# Fitting a helical minibinder to a LysR family regulator

The target is a LysR family transcriptional regulator from Actinomycetes, possibly just one domain of it.

Target sequence: MELRYLEYFVAVAEERSFTRAAARLHVVQSAVSAAIKTLERELRIEILRRTSREVALTEAGEVLLPRARAIIGGVREAIDAVDGVRGVVGGRYGWG

The binder is an 84-residue miniprotein that meets it with two helices.

Starting binder: SIEKKVLKRLIKIIRRLAKYVVRVIKKRLKAKLKGGEGSKETAEEAERVLKKVKKRFRKIFRKIAREADDDDDDEAEEEAEEEE

Structure prediction before any mutation:
């Protein structure tokens, strides 16, 4: 399981379109679709539905979305904190 | 309930993901220490950052786990108050 699968899910949920999500993520649509299928397999439930008009969240997708955002945010905070470790001179900043 | 099933399975996914992410962050911190001066202050800062990251993920896990169990507690509350 990779973090990008949660990121792809969030993008599809926000764009309501696999095509627009793939464009936003700079990946091919098949990679986005595969990530969603992997998440659905791991959760053993569908998280998105495709209708003739648009893509929508299932009830399970509605549950997952805020938790996916929290996980992604936690990882981003972690990376930012790591990048803030620069050594004595190059500290977070600024004057002290 | 759908919510509980999703949350319980998500806990397993997050636990696996958190272990991997901590490993990646440790490697990244190690690379920064090698690429820089590698002072004791920098190493201590790196340890503090790693502890904060672990605590953050543990807090996310506990919140989701609590949400996964709340309805179970409500279901058991009617008659399972005999755990005294």
């Amino acid at each position: 399981m990779e973090l990008r699968y949660l990121e792809y899910f969030v993008a599809v949920a926000e764009e309501r379109s696999f095509t627009r999500a793939a464009a936003r993520l700079h990946v091919v649509q098949s990679a986005v679709s595969a990530a969603i299928k992997t998440l659905e397999r791991e959760l053993r439930i569908e998280i998105l539905r495709r209708t003739s008009r648009e893509v929508a969240l299932t009830e399970a997708g509605e549950v997952l979305l805020p938790r996916a955002r929290a996980i992604i945010g936690g990882v981003r905070e972690a990376i930012d904190a790591v990048d803030g470790v620069r050594g004595v001179v190059g500290g977070r900043y600024g004057w002290g | 309930s759908i919510e509980k099933k999703v949350l319980k399975r998500l806990i397993k996914i997050i636990r696996r993901l958190a272990k991997y992410v901590v490993r990646v962050i440790k490697k990244r911190l190690k690379a920064k220490l090698k690429g820089g001066e590698g002072s004791k202050e920098t190493a201590e800062e790196a340890e503090r950052v790693l502890k904060k990251v672990k605590k953050r993920f543990r807090k996310i896990f506990r919140k989701i786990a609590r949400e996964a169990d709340d309805d179970d507690d409500d279901e058991a509350e009617e008659e399972a108050e005999e755990e005294e």

The site runs along the target helix from Glu59 to Gly84 and takes in residues near Leu3 and Leu43, mixing hydrophobic side chains with charged ones such as Glu42 and Arg67. All structures and binding effects here are a prediction model's estimates, not measurements. Each design is compared with the incumbent, the best so far, and every change refers to the binder.

## The central helix and its flanks

Design 1. Introduced into the binder, L7W and F57Y give a far lower predicted affinity. Leu7 lies against target Val63 and Arg67, and Phe57 against target Val75, whereas the changed binder cannot be placed with confidence. Added bulk may be responsible, but no contacts are available to check. The start remains the incumbent.

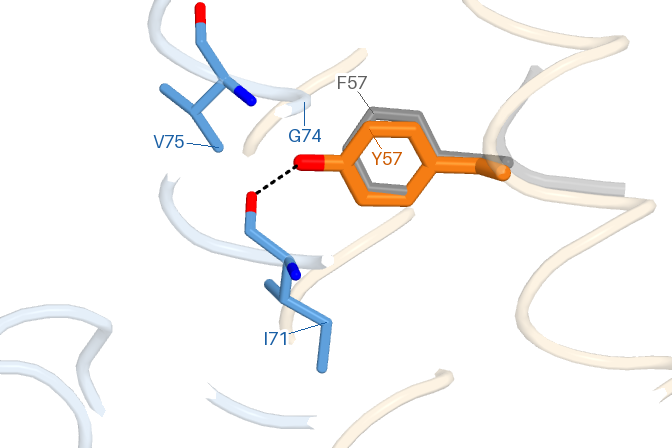
F57Y beside target Ile71, Gly74 and Val75, with the old side chain gray, the new one orange and target residues blue. The close-ups each come from a single predicted structure, whose polar contacts are dashed; a bond that most other predictions lack is treated as absent in the text.

Design 2. Assuming the binder acquires L17I and E47R, the complex is predicted to be more stable. Leu17, on the first helix, touches only target Leu3, while the branched isoleucine also reaches Leu6 and Ile71, plausibly filling this hydrophobic patch better. Position 47 has no lasting contact either way, though its charge reversal could contribute. Both changes carry forward.

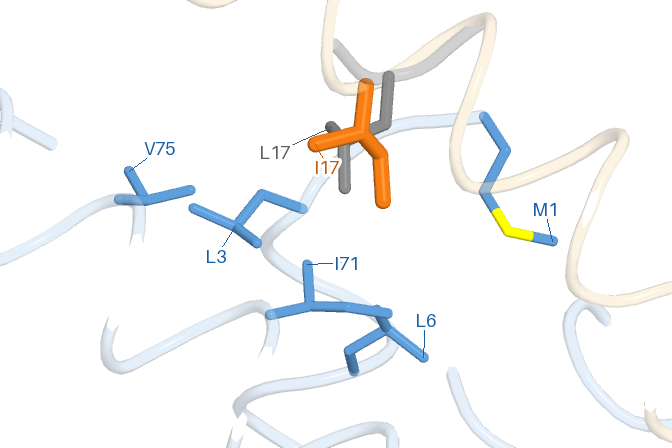
L17I among target Met1, Leu3, Leu6, Ile71 and Val75.

Design 3. R9I, I25V and R28K, applied together, yield a tighter predicted binder. Arg9 hydrogen-bonds to the backbone of target Leu43 but sits near the like-charged Arg44. Isoleucine trades that bond for packing on Glu42 and Leu43, presumably relieving repulsion. Val25 and Lys28 keep target Val82, while giving up Ala78 and a salt bridge to Asp83, respectively. The three pass into the incumbent together.

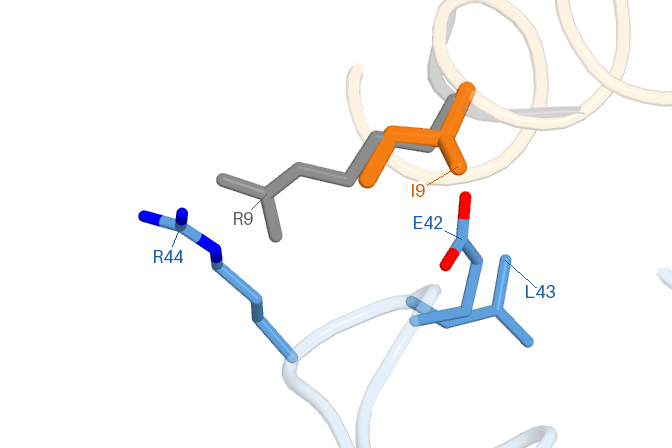
R9I beside target Glu42, Leu43 and Arg44.

## Around target Arg67 and the Val85 loop

Design 4. Bottom line on E3M and E67D: predicted binding is about the same. Met3 keeps target Val63 but loses the salt bridge to target Arg67, which the shorter Asp67 still makes from the second helix. One acidic partner may be enough. Neither change is kept.

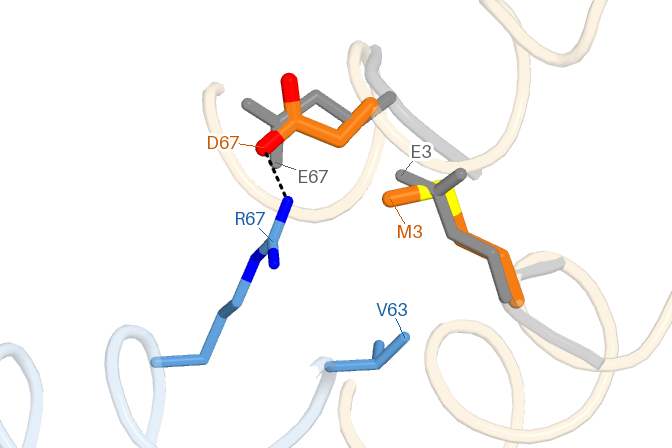
E3M and E67D near target Val63 and Arg67.

Design 5. Given E37G, E45Q and E67D, the model expects improved binding. Gly37, in the binder's connecting loop, gives up a salt bridge to target Arg86. Gln45 stays on target Val85 and adds a hydrogen bond to the Gly84 backbone, perhaps because an amide can donate where a carboxylate cannot. Asp67 keeps its salt bridge. No single change can be credited, and all three enter the incumbent.

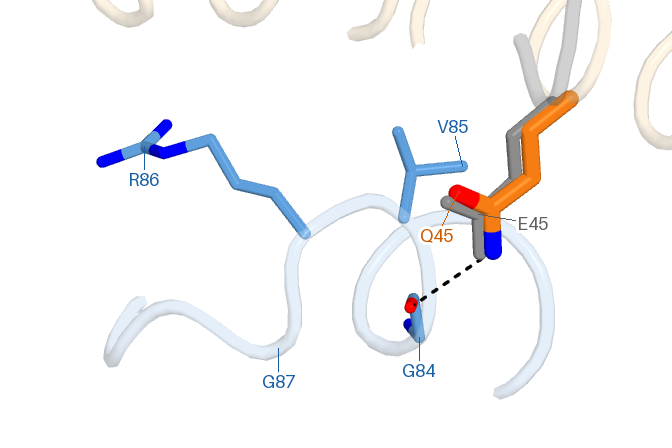
E45Q beside target Gly84, Val85, Arg86 and Gly87.

## Both ends of the site

Design 6. Introduced together, L7I, K28R and F57L give a sharply reduced predicted affinity. Ile7 keeps target Arg67 but loses Val63. Lys28 rests on target Val82 and Trp95, whereas arginine only grazes Ile79, Val82 and Arg92. Leu57 drops the ring's contacts with target Gly74 and Val75. Packing thins at all three positions, a likely reason. The incumbent stays.

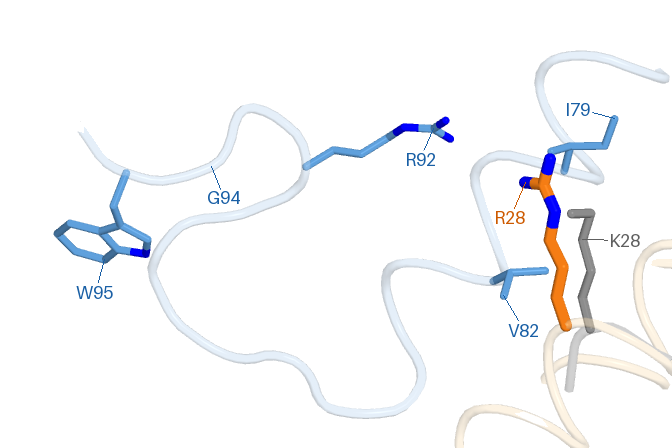
K28R among target Ile79, Val82, Arg92, Gly94 and Trp95.

Design 7. Assuming the binder takes I2F, V24F and L29M, the modelled complex is much less stable. Phe2 keeps target Glu59 but loses Ile45 and Ala60, Phe24 moves from target Trp95 to Ile79, and Met29 holds target Val82 without Val85. The original aliphatic shapes seem to fit better, and they remain.

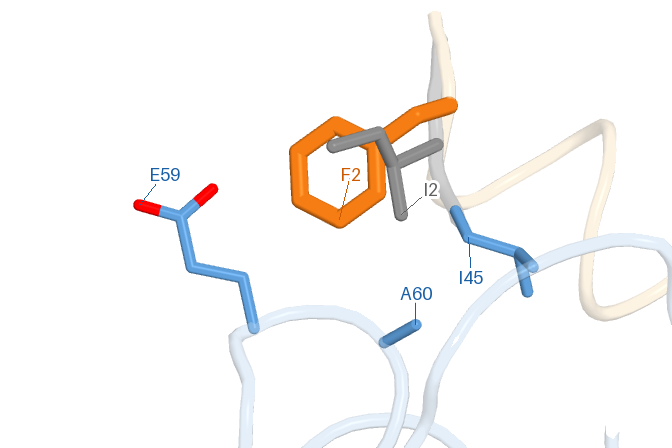
I2F near target Ile45, Glu59 and Ala60.

Design 8. L29A, V53L and I64M, applied to the incumbent, yield a far looser predicted binder. Leu53 adds target Gly74 to its Ala78 contact, and Met64 stays on target Arg67. Ala29, however, reaches neither target Val82 nor Val85, and binder Lys32 loses its packing on both. This end of the interface probably loosens, and the changes are dropped.

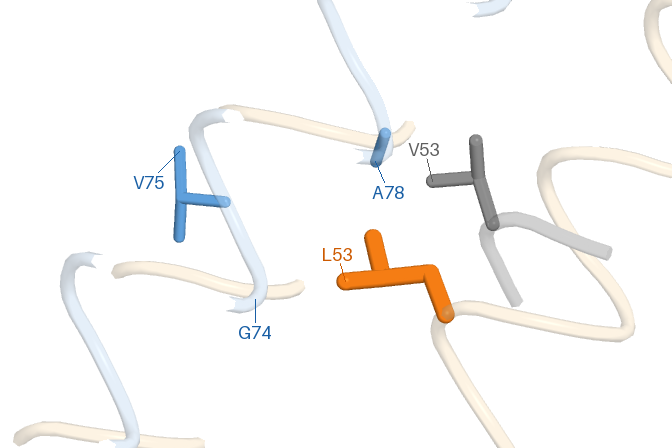
V53L beside target Gly74, Val75 and Ala78.

## The face around target Ile71

Design 9. Bottom line on I14L, F57V and D67W: much poorer predicted binding. Leu14 still meets target Ile71. Val57 appears too short for target Gly74 and Val75, and Trp67 replaces the salt bridge to target Arg67 with packing alone. Either loss could matter. Nothing carries forward.

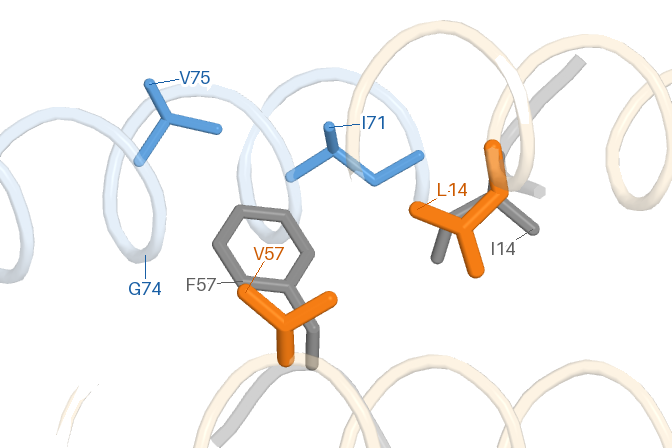
F57V and I14L near target Ile71, Gly74 and Val75.

Design 10. Given R16Q, A46L and I64M, the model expects greatly diminished binding. Neutral Gln16 forfeits the salt bridges to target Glu2 and Glu42, a plausible cost. Leu46 loses alanine's faint contact with target Val85. Met64 gains target Ile71 alongside Arg67, but the incumbent stands.

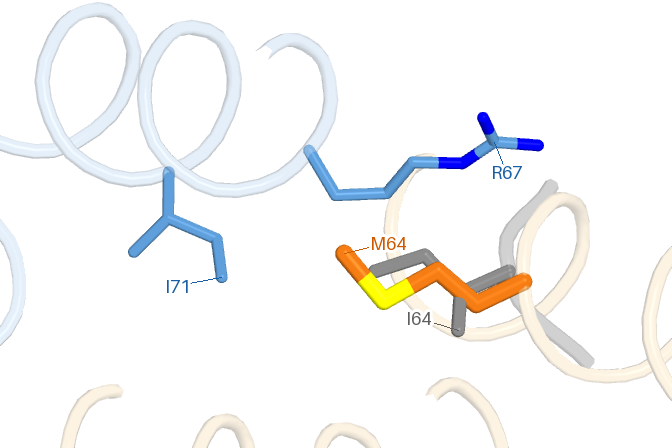
I64M beside target Arg67 and Ile71.

Design 11. Introduced as a set, L10Y, Q45E and F57L give a far weaker predicted affinity. Tyr10 gains target Leu6 and hydrogen bonds to the backbone of Arg67 and Ala68, but loses Ile71. Glu45 gives up the bond to target Gly84, and Leu57 again loses Gly74 and Val75. The new bonds apparently cannot offset these losses, and the set is discarded.

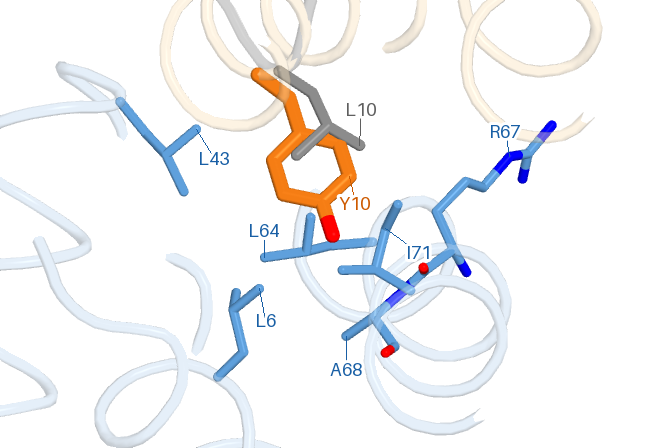
L10Y among target Leu6, Leu43, Leu64, Arg67, Ala68 and Ile71.

Design 12. Assuming the binder acquires F57M, F61Y and E75Q, the predicted complex is less stable. Met57 keeps target Val75 but not Gly74. Binder positions 61 and 75 make no steady contact before or after, so suspicion falls on position 57, where a flat ring may best cover the surface that glycine leaves open. The incumbent holds.

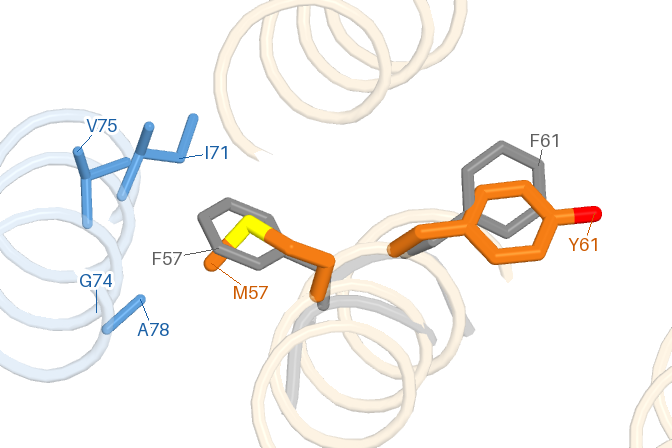
F57M near target Ile71, Gly74, Val75 and Ala78.

## The acidic edge and the hydrophobic middle

Design 13. I13V, V21E and F57Y, applied together, yield a much looser binder in the model. Val13 leaves target Glu2 and Glu42 for Met1. Glu21 presses a charge against hydrophobic target Val75, which Val21 only brushes. Tyr57 keeps Val75 but loses Gly74, suggesting that a ring alone is not enough. None is retained.

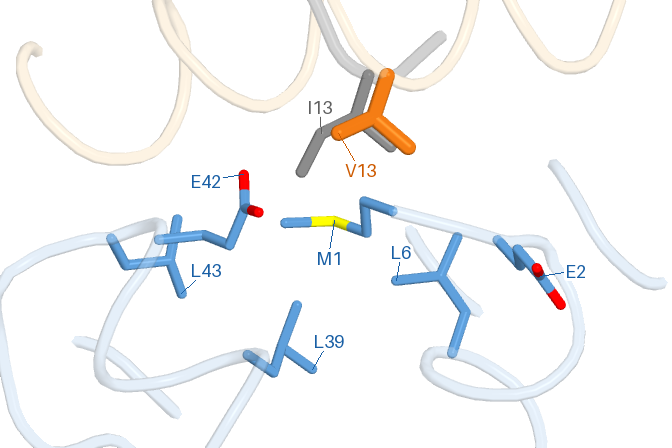
I13V among target Met1, Glu2, Leu6, Leu39, Glu42 and Leu43.

Design 14. Bottom line on L10M, I13L and R16I: poorer predicted binding. Met10 holds target Leu64 and Arg67 but loses Ile71. Leu13 and Ile16 both lose target Glu2 and Glu42, removing packing and salt bridges, respectively. Hydrophobic character alone seems insufficient at this edge, and the incumbent is unchanged.

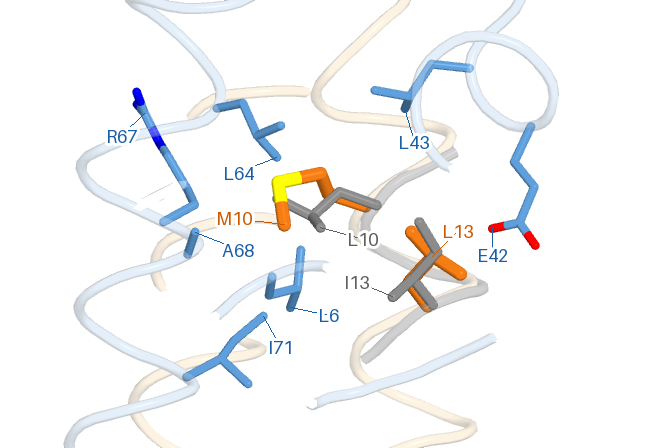
L10M and I13L near target Leu6, Glu42, Leu43, Leu64, Arg67, Ala68 and Ile71.

Design 15. Given I14W, Y20M and F57S, the model expects severely diminished binding. Trp14 keeps target Ile71, and position 20 has no lasting contact either way. Small, polar Ser57 abandons target Gly74 and Val75, the most visible loss, although tryptophan's bulk may also interfere. The changes are set aside.

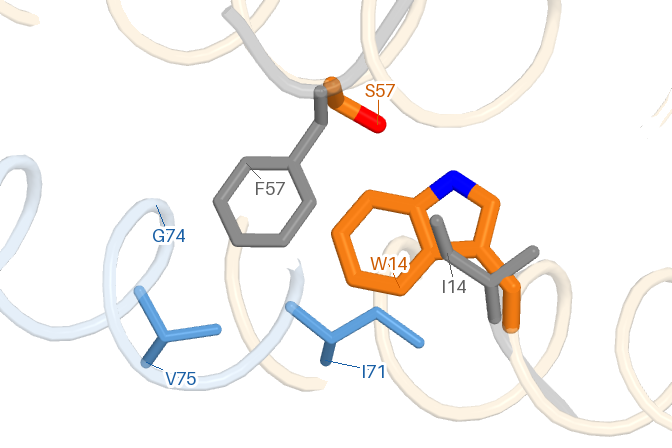
F57S and I14W near target Ile71, Gly74 and Val75.

## The Val85 loop and the second helix

Design 16. Introduced into the binder, V25A and K32R leave the predicted affinity about level. Ala25 only skims target Val82 and Trp95. Arg32 shifts from target Val82 and Val85 to Arg86, Gly87 and Val88, moving its backbone hydrogen bond from Val85 to Arg86. Binder Gln45 loses its bond to target Gly84. Gains and losses may cancel, and the incumbent stays.

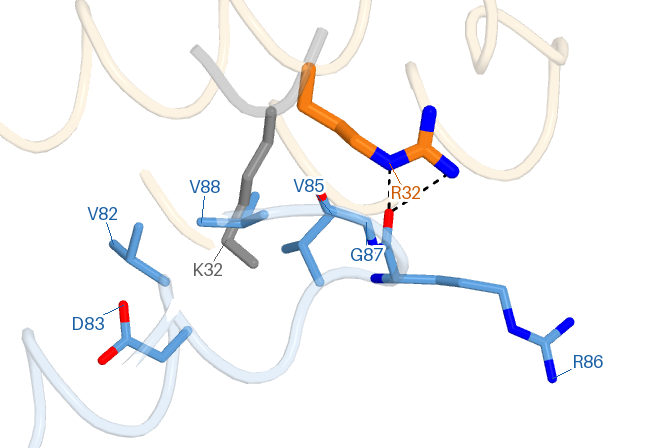
K32R among target Val82, Asp83, Val85, Arg86, Gly87 and Val88.

Design 17. Assuming the binder takes L10T, R56F and I60E, the modelled complex is less stable. Thr10 retains only target Leu64. Phe56 exchanges the salt bridge with target Glu77 for packing on Ile71, Gly74 and Trp95, while neighboring binder Phe57 loses Gly74. Glu60 loses target Ala70 and sets a charge against Ile71, probably an unfavorable pairing. These changes are not adopted.

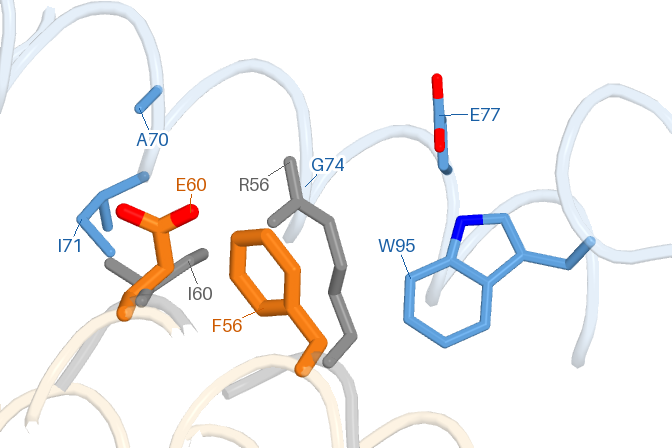
R56F and I60E near target Ala70, Ile71, Gly74, Glu77 and Trp95.

## What the target asks of a binder

The best overall is design 5, carrying R9I, L17I, I25V, R28K, E37G, E45Q, E47R and E67D. Its interface is modelled with confidence, and its predicted binding is far better than the start's.

Final binder: SIEKKVLKILIKIIRRIAKYVVRVVKKKLKAKLKGGGGSKETAEQARRVLKKVKKRFRKIFRKIARDADDDDDDEAEEEAEEEE

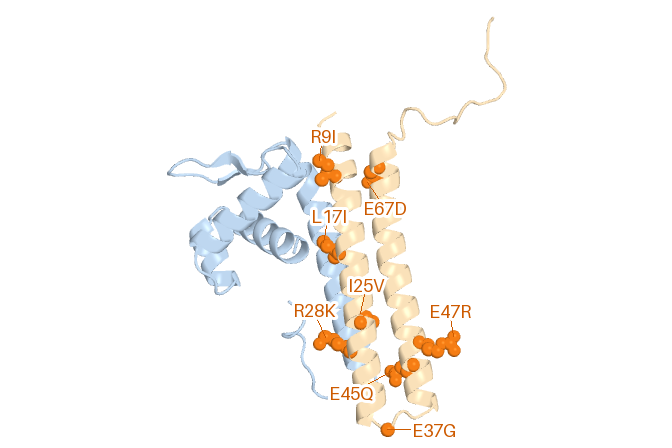
The final complex, with the target pale blue, the binder pale orange and side chains that differ from the start as orange spheres.

Because changes come in groups, lessons about single positions are inferences. The predictions favor an aliphatic core, with binder Leu10, Ile14, Ile17 and Ile60 around target Ile71. Binder Ile2 and Leu7 cover one end of the site, and Leu29 covers target Val82 and Val85 at the other. Binder Phe57 suits target Gly74 and Val75: every design that replaces it fares worse.

At the edges, the predictions favor complementary charge, with binder Arg16 facing target Glu2 and Glu42, Arg56 facing Glu77, and an acid facing Arg67. They also favor isoleucine at binder positions 9 and 13. Gln45 offers a backbone hydrogen bond that appears dispensable, and positions 25 and 32 tolerate some variation.

The models argue against a positive charge beside target Arg44, acids against its hydrophobic face, and larger aromatic residues where aliphatic ones already fit.